The target is a DUF4833 domain-containing protein from Weeksellaceae: MKSIYLLPLILFSIFVQAQKGYPTPPTSTNRLFYIQHNESKNTFVYDAIFSTKEHLDEQNPVNIYRILYEANGEKKTLTAIQKKLAYGLKIKKKEKNVFLLTLVSYPSQQLILKLNAKKHPVVLTTVNGKEMTLNRVFLKKKSGTGGLSVKLDYILFHGTDKNGNSIQEKIIL

The starting design is a 64-residue minibinder: MDLEEELAELPPETDAKIFAAIVYFSAEVWDEVEEESKKAEEEGDEEELNKLVRKTRRKVKAAV

Backbone model:
């Protein structure tokens, strides 16, 4: 029958095109968010880890990995320096299924890992006074600048608000 | 001094700048430190890894 297979393809294409020029990681029920920047398509992905069907792993509730879109699309773990310096998390358990997360070099941007009403893992954060369920963090610098002379533009936070509407909040650097 | 505590005391907009600078440093200007960090990781030398992290954070902090 002619239409059924086209509908999923069309919906997937719409979702991907919201992020023109940058890949969207394959969907996952445990997906929390991912981080990209304008100098590489390589993507840092954050997925929840469950110890049981209803319980986040108390020792290590978040799996972090890279997808090397600049190469063969391979998934790789973080190097020790990537973890310690930029993309790793400090994690503090607040109660069962509730954790305070912070990126190791961004302590003022607090992230709250919890289960939503449908028992799906989500990360909540507040940017510019607006709460969101975080989906994507995108960093931008002025192209052609780097090193100690880098000119930073912004950090863009993508997510959904309490009503499920897509929102974006930008921090100008 | 604990570098993480030092960063926590900075204004929020400075935190964002430092994070963004570190993301780009770890991606592009890092070749020498990346080779040293790979060696230290293979040898399990946590103290050397922490020294490299502190050195990089100092460079980034001075640049922003």
């Amino acid at each position: 029958m002619k239409s059924i297979y086209l509908l999923p393809l069309i919906l997937f294409s719409i979702f991907v095109q919201a992020q023109k020029g940058y890949p969207t990681p394959p969907t996952s029920t445990n997906r929390l968010f991912y981080i990209q920047h304008n100098e590489s398509k390589n993507t840092f992905v954050y997925d929840a880890i469950f110890s049981t069907k209803e319980h986040l792993d108390e020792q290590n509730p978040v799996n972090i990995y890279r997808i090397l879109y600049e190469a063969n699309g391979e998934k790789k773990t973080l190097t020790a320096i990537q973890k310690k310096l930029a993309y790793g998390l400090k994690i503090k358990k607040k109660e069962k299924n509730v954790f305070l997360l912070t990126l190791v070099s961004y302590p003022s941007q607090q992230l709250i890992l919890k289960l939503n009403a449908k028992k799906h893992p989500v990360v909540l954060t507040t940017v510019n006074g607006k709460e969101m369920t975080l989906n994507r963090v995108f960093l931008k610098k002025k192209s052609g600048t780097g090193g100690l002379s880098v000119k930073l533009d912004y950090i863009l936070f993508h997510g959904t608000d309490k009503n499920g509407n897509s929102i974006q909040e930008k921090i100008i650097l | 001094m604990d570098l993480e505590e030092e960063l926590a005391e900075l204004p929020p907009e400075t935190d964002a700048k430092i994070f963004a600078a570190i993301v780009y440093f770890s991606a592009e200007v890092w070749d020498e430190v990346e080779e040293e960090s790979k060696k230290a990781e293979e040898e399990g030398d946590e103290e050397e890894l922490n020294k490299l992290v502190r050195k990089t954070r100092r460079k980034v902090k001075a640049a922003v």

The binder's first helix lies against target strands and loops bearing His37, Leu103, Tyr106, Leu139 and Leu152. Its second and third helices meet a helical stretch of the target that includes Ile81, Lys84 and Leu85.

Every structure and effect on binding here comes from computation, not experiment. Each step mutates the template, meaning the best design so far.

We begin with isoleucine in place of Phe19, a first-helix residue resting against the target's Leu103, Ser105, Tyr106 and Leu139. Predicted affinity stands far below the template's. No reliable bound structure emerges, but a branched side chain may be a poor substitute for the flat ring.

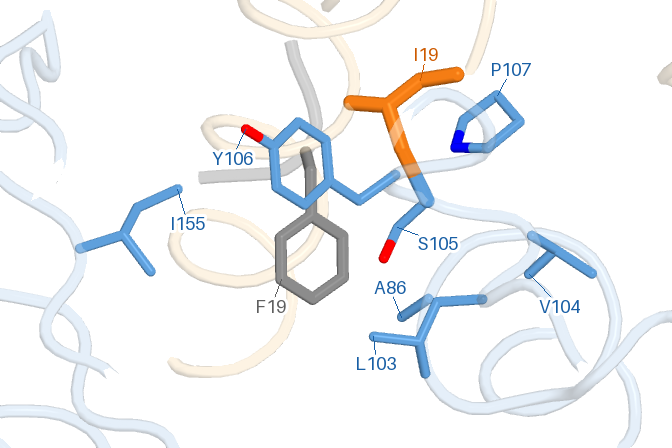
Isoleucine (orange) in place of Phe19 (gray), with target residues in blue, including Leu103, Ser105 and Tyr106. Dashes in these pictures mark polar contacts in a single prediction; the text follows the consensus of the predictions, so the two can differ.

Next comes serine in place of Glu4, a loop residue touching the target's Lys90. Computationally, this binder performs comparably to the template. Ser4 has no lasting contact, while binder Pro12 meets target Ser108. The Lys90 contact seems to be worth little.

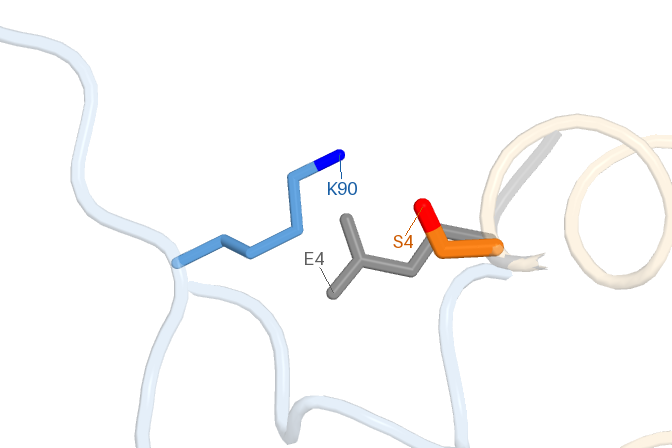
Serine in place of Glu4, with target Lys90.

Isoleucine in place of Glu4 puts a hydrophobic residue at that same position by target Lys90. The modelled complex is likely no different in strength. Ile4 also finds no steady partner, and the template keeps its glutamate.

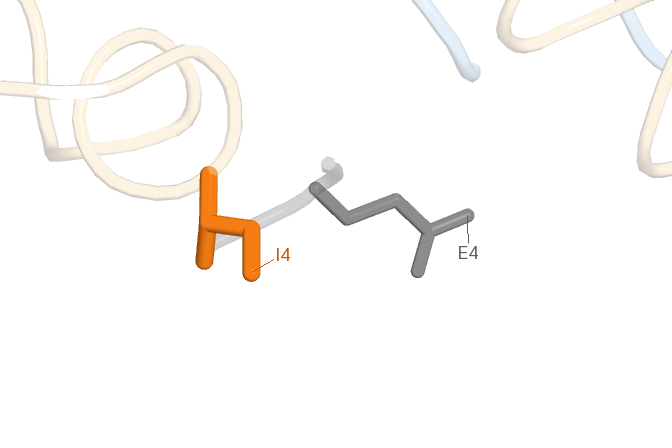
Isoleucine in place of Glu4, with the old binder overlaid on the new pose.

On the second helix, one step pairs phenylalanine in place of Trp30 with valine in place of Ser37. Both original residues touch target Ile81, and Trp30 also reaches Leu85. I'd call the pair neutral for predicted binding, and it is not kept. The replacements hold the same contacts, suggesting that a smaller aromatic ring can cover this hydrophobic patch.

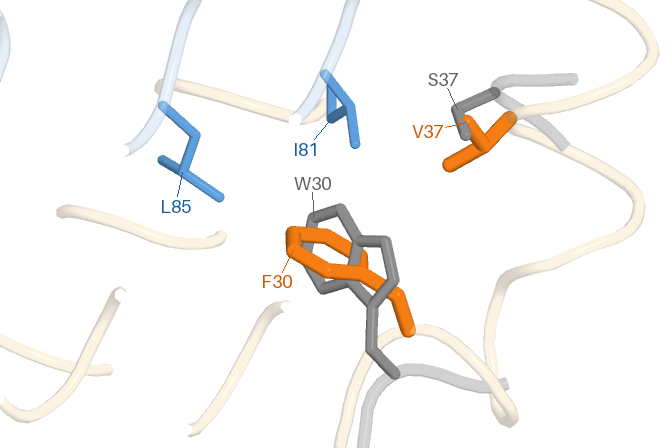
Phenylalanine in place of Trp30 and valine in place of Ser37, with target Ile81 and Leu85.

Threonine in place of Phe19, the ring beside target Leu103 and Tyr106, comes with aspartate in place of Leu49, which leans on target Lys84. Predicted binding is severely impaired. The binder cannot be placed with confidence. Losing the ring could be explanation enough, though the aspartate's share is unknown.

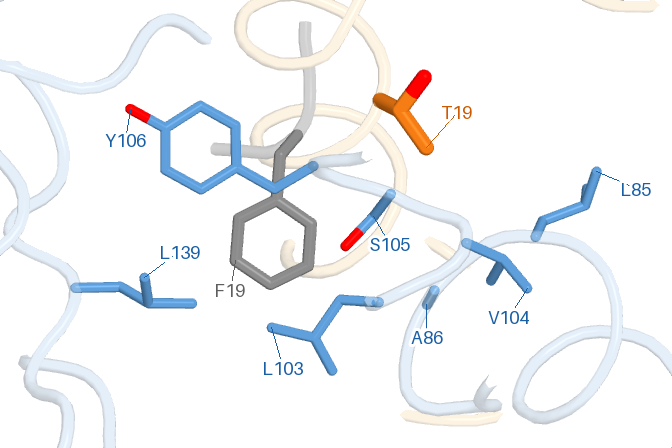
Threonine in place of Phe19, with target residues including Leu103, Tyr106 and Leu139.

Now take threonine in place of Tyr24. This first-helix tyrosine touches the target's His37, Glu39, Leu152 and Leu139 through Lys141, hydrogen bonding to that stretch's backbone and to Asn38. Computed affinity stands far above the template's, so this becomes the new template.

Thr24 still touches target His37, Leu139 and Lys141, with a backbone hydrogen bond to Lys141. Along the helix, binder Lys17 and Ala21 now reach target Leu152, and binder Ala20 reaches Ile155. The bulky ring, for all its contacts, may have kept the helix from settling.

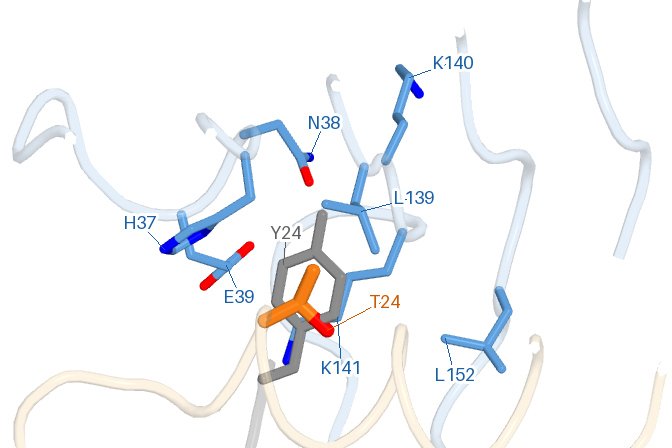
Threonine in place of Tyr24, with target residues including His37, Leu139 and Lys141.

The following step combines aspartate in place of Glu4 with serine in place of Trp30. In this template, Glu4 forms a salt bridge with target Lys90, and Trp30 covers target Gln82, Leu85 and Ala86. Computationally, the variant compares very unfavorably. Asp4 retains the salt bridge while Ser30 loses steady contact, making the missing ring the likelier cause.

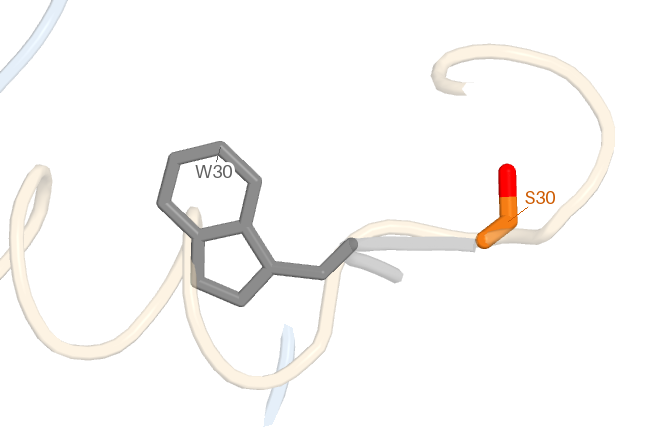
Serine in place of Trp30, with the old binder overlaid on the new pose.

Serine in place of Lys17 is paired with arginine in place of Thr24. The lysine lies on target Leu152 and Leu173, the threonine on His37, Leu139 and Lys141. The complex is predicted to be looser than the template's. Ser17 only grazes Leu173. Arg24 gains a salt bridge to target Asp153 but brings positive charge close to Lys141. Lost packing, repulsion or both could be responsible.

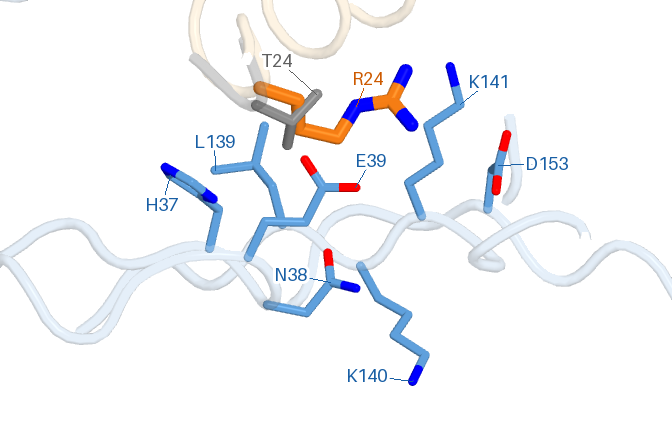
Arginine in place of Thr24, with target residues including His37, Lys141 and Asp153.

Next are leucine in place of Phe19, by target Leu103 and Tyr106, and tryptophan in place of Val53, a third-helix residue against target Lys84 and Leu85. I'd call this a heavy loser for predicted binding. With no trustworthy pose, I can't tell whether leucine fills the ring's space poorly, tryptophan crowds the target's helix, or both.

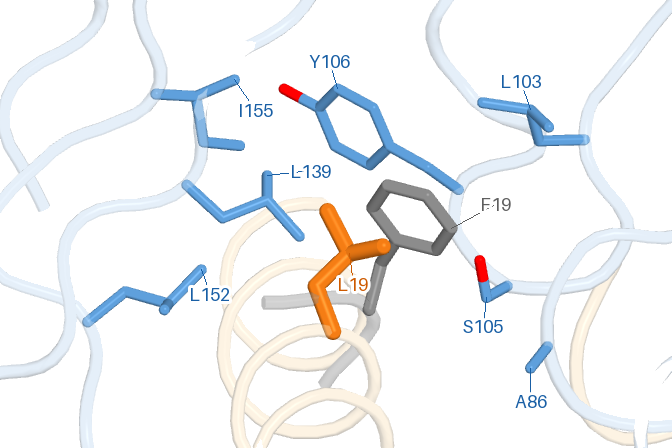
Leucine in place of Phe19, with target residues including Leu103, Tyr106 and Ile155.

Glutamine in place of Phe19 puts a polar amide where the ring meets target Leu103, Tyr106 and Leu139. Modelled binding is greatly impaired. Again there is no dependable structure, but all the variants here are consistent with a pocket that favors a broad, nonpolar ring.

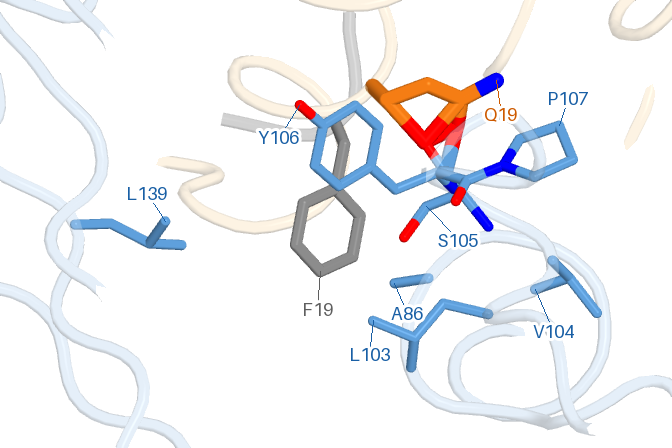
Glutamine in place of Phe19, with target residues including Leu103, Tyr106 and Leu139.

Glutamine in place of Thr24 lengthens the side chain beside target His37, Leu139 and Lys141. Expected affinity stands level with the template's, and threonine stays. Gln24 keeps those neighbors, adds target Lys140 and hydrogen bonds to Asn38. Since a flexible chain fits, tyrosine's drawback was probably its rigid bulk.

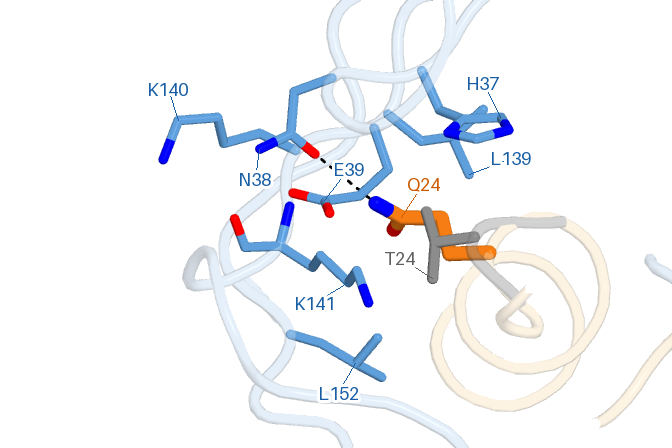
Glutamine in place of Thr24, with target residues including Asn38, Lys140 and Lys141.

The second helix then receives leucine in place of Glu34 and phenylalanine in place of Glu41. Glu34 touches target Ile81 and hydrogen bonds to Thr79, while Glu41 bonds to the backbone of target Ala80. Computationally, the variant binds about as well as the template, which stays. Both replacements touch the same residues without the hydrogen bonds, so nonpolar contact may make up the difference.

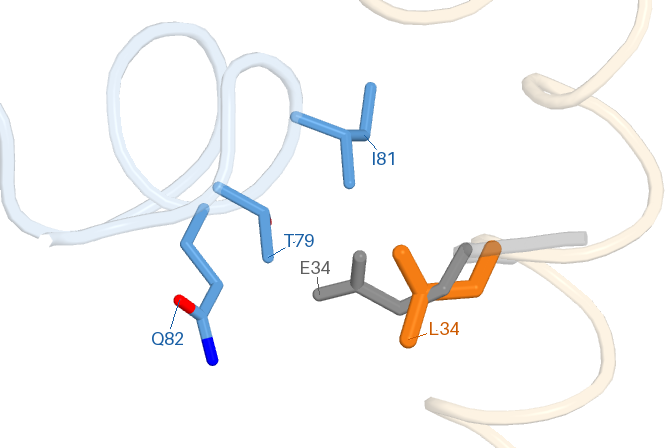
Leucine in place of Glu34, with target Thr79, Ile81 and Gln82.

Another step brings aspartate in place of Leu7 and leucine in place of Val33. Leu7, in a loop, touches target Ser105 and Pro107, and Val33, on the second helix, touches target Ile81. The complex is predicted to be tighter, and both mutations join the template.

Asp7 makes no stable contact, and Leu33 stays on Ile81. Binder Phe19 adds target Val137 and Ile155, although it also does so in variants that bring no gain. The longer leucine may fit Ile81 better, but neither mutation is tested alone.

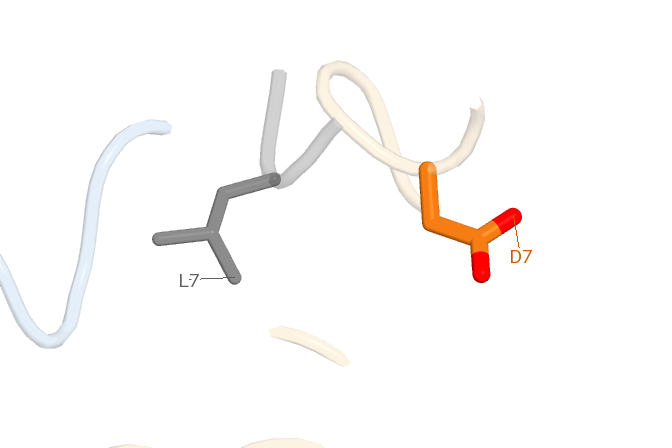
Aspartate in place of Leu7, with the old binder overlaid on the new pose.

Valine in place of Glu4, which now lacks a steady partner, accompanies glutamine in place of Asp15. That first-helix aspartate lies along target Tyr106, Pro107 and Ser108, hydrogen bonding to the serine's side chain and backbone. I'd call the pair neutral for predicted binding, and the template is unchanged. Gln15 preserves those bonds, suggesting the negative charge is dispensable. Val4 reaches target Lys90, Val104 and Pro107 without evident benefit.

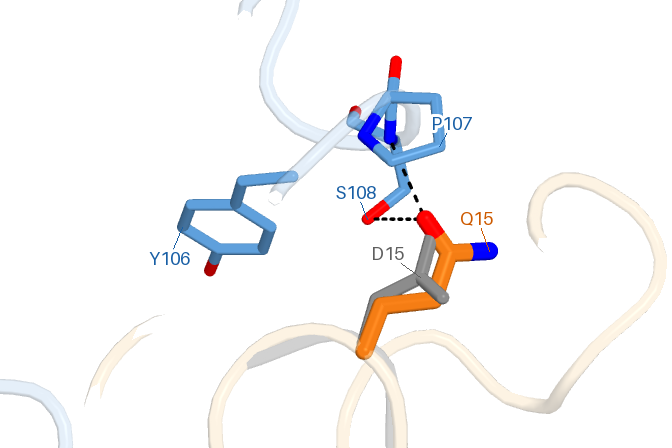
Glutamine in place of Asp15, with target Tyr106, Pro107 and Ser108.

Lysine in place of Asp15, the partner of target Ser108, comes with glutamate in place of Val23, which nestles against target His37, Tyr87 and Leu139. Computed binding is sharply impaired. No convincing complex results. Burying a charge in valine's largely nonpolar surroundings is a plausible cost, though the charge reversal at position 15 may contribute.

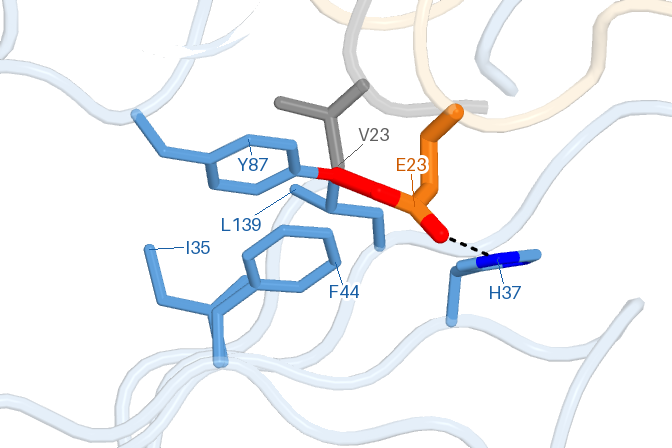
Glutamate in place of Val23, with target residues including His37, Tyr87 and Leu139.

Phenylalanine in place of Ile22 enlarges a first-helix residue resting on target Leu85 and Ala86. Predicted affinity stands below the template's. Phe22 additionally reaches target Ser105, but binder Phe19 loses target Val137 and Ile155, and binder Ala63 loses Leu148. The extra bulk may nudge the binder out of position.

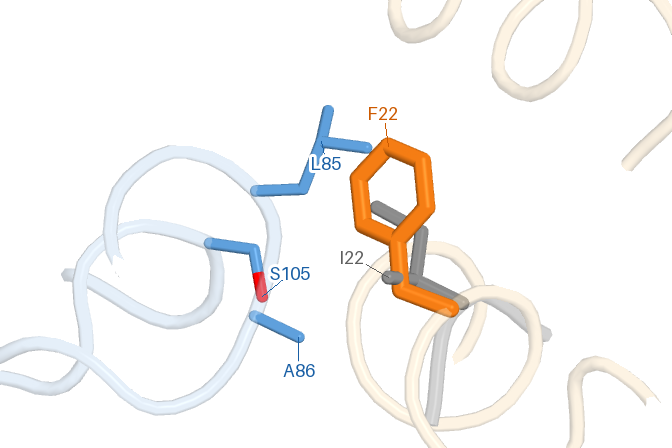
Phenylalanine in place of Ile22, with target Leu85, Ala86 and Ser105.

Isoleucine in place of Trp30 changes the residue spanning target Ile81, Gln82, Leu85 and Ala86. Computationally, this binder compares unfavorably with the template. Ile30 merely brushes Gln82. Alongside the phenylalanine and serine variants, this suggests that the position needs a ring's reach as well as hydrophobicity.

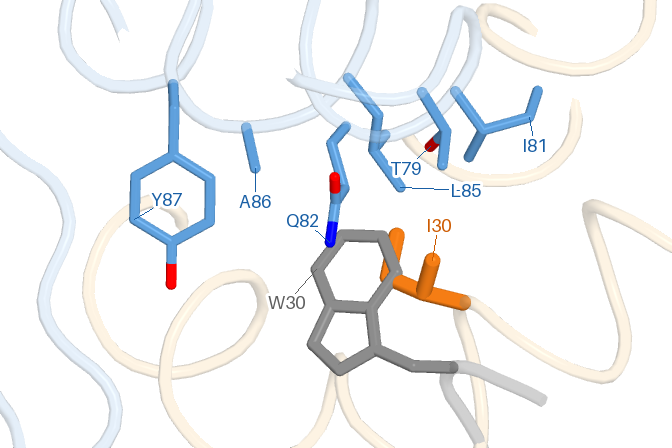
Isoleucine in place of Trp30, with target residues including Ile81, Gln82 and Leu85.

The best design overall carries aspartate in place of Leu7, threonine in place of Tyr24 and leucine in place of Val33. It is predicted to bind far better than the start.

Its sequence is: MDLEEEDAELPPETDAKIFAAIVTFSAEVWDELEEESKKAEEEGDEEELNKLVRKTRRKVKAAV

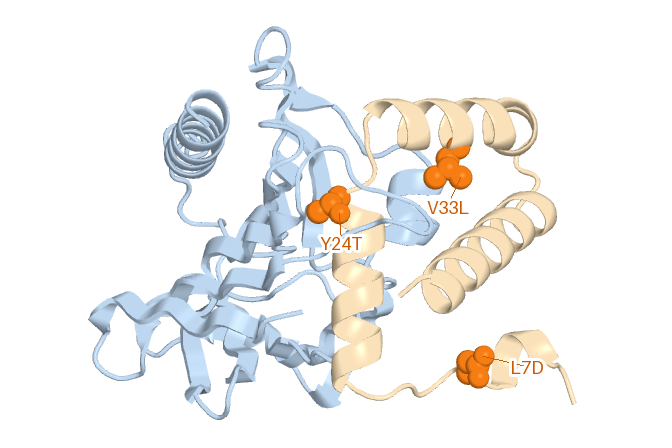
The final complex, with the target pale blue, the binder pale orange and side chains that differ from the start as orange spheres.

For this target, the predictions favor a binder with two aromatic anchors. One is phenylalanine at position 19, among target Leu103, Tyr106 and Leu139. The other is tryptophan, or perhaps phenylalanine, at 30, over target Ile81 and Leu85. Position 24 does best with an uncharged polar residue such as threonine or glutamine, and 22 prefers isoleucine to a ring.

Paired mutations give more tentative support to valine at 23, a hydrogen-bonding partner for target Ser108 at 15, and aspartate at 7 together with leucine at 33. Positions 4, 34, 37 and 41 appear tolerant. The predictions argue against removing either anchor's ring, placing bulky rings at 22 or 24 and, less certainly, introducing negative charge at 23 or positive charge beside target Lys141.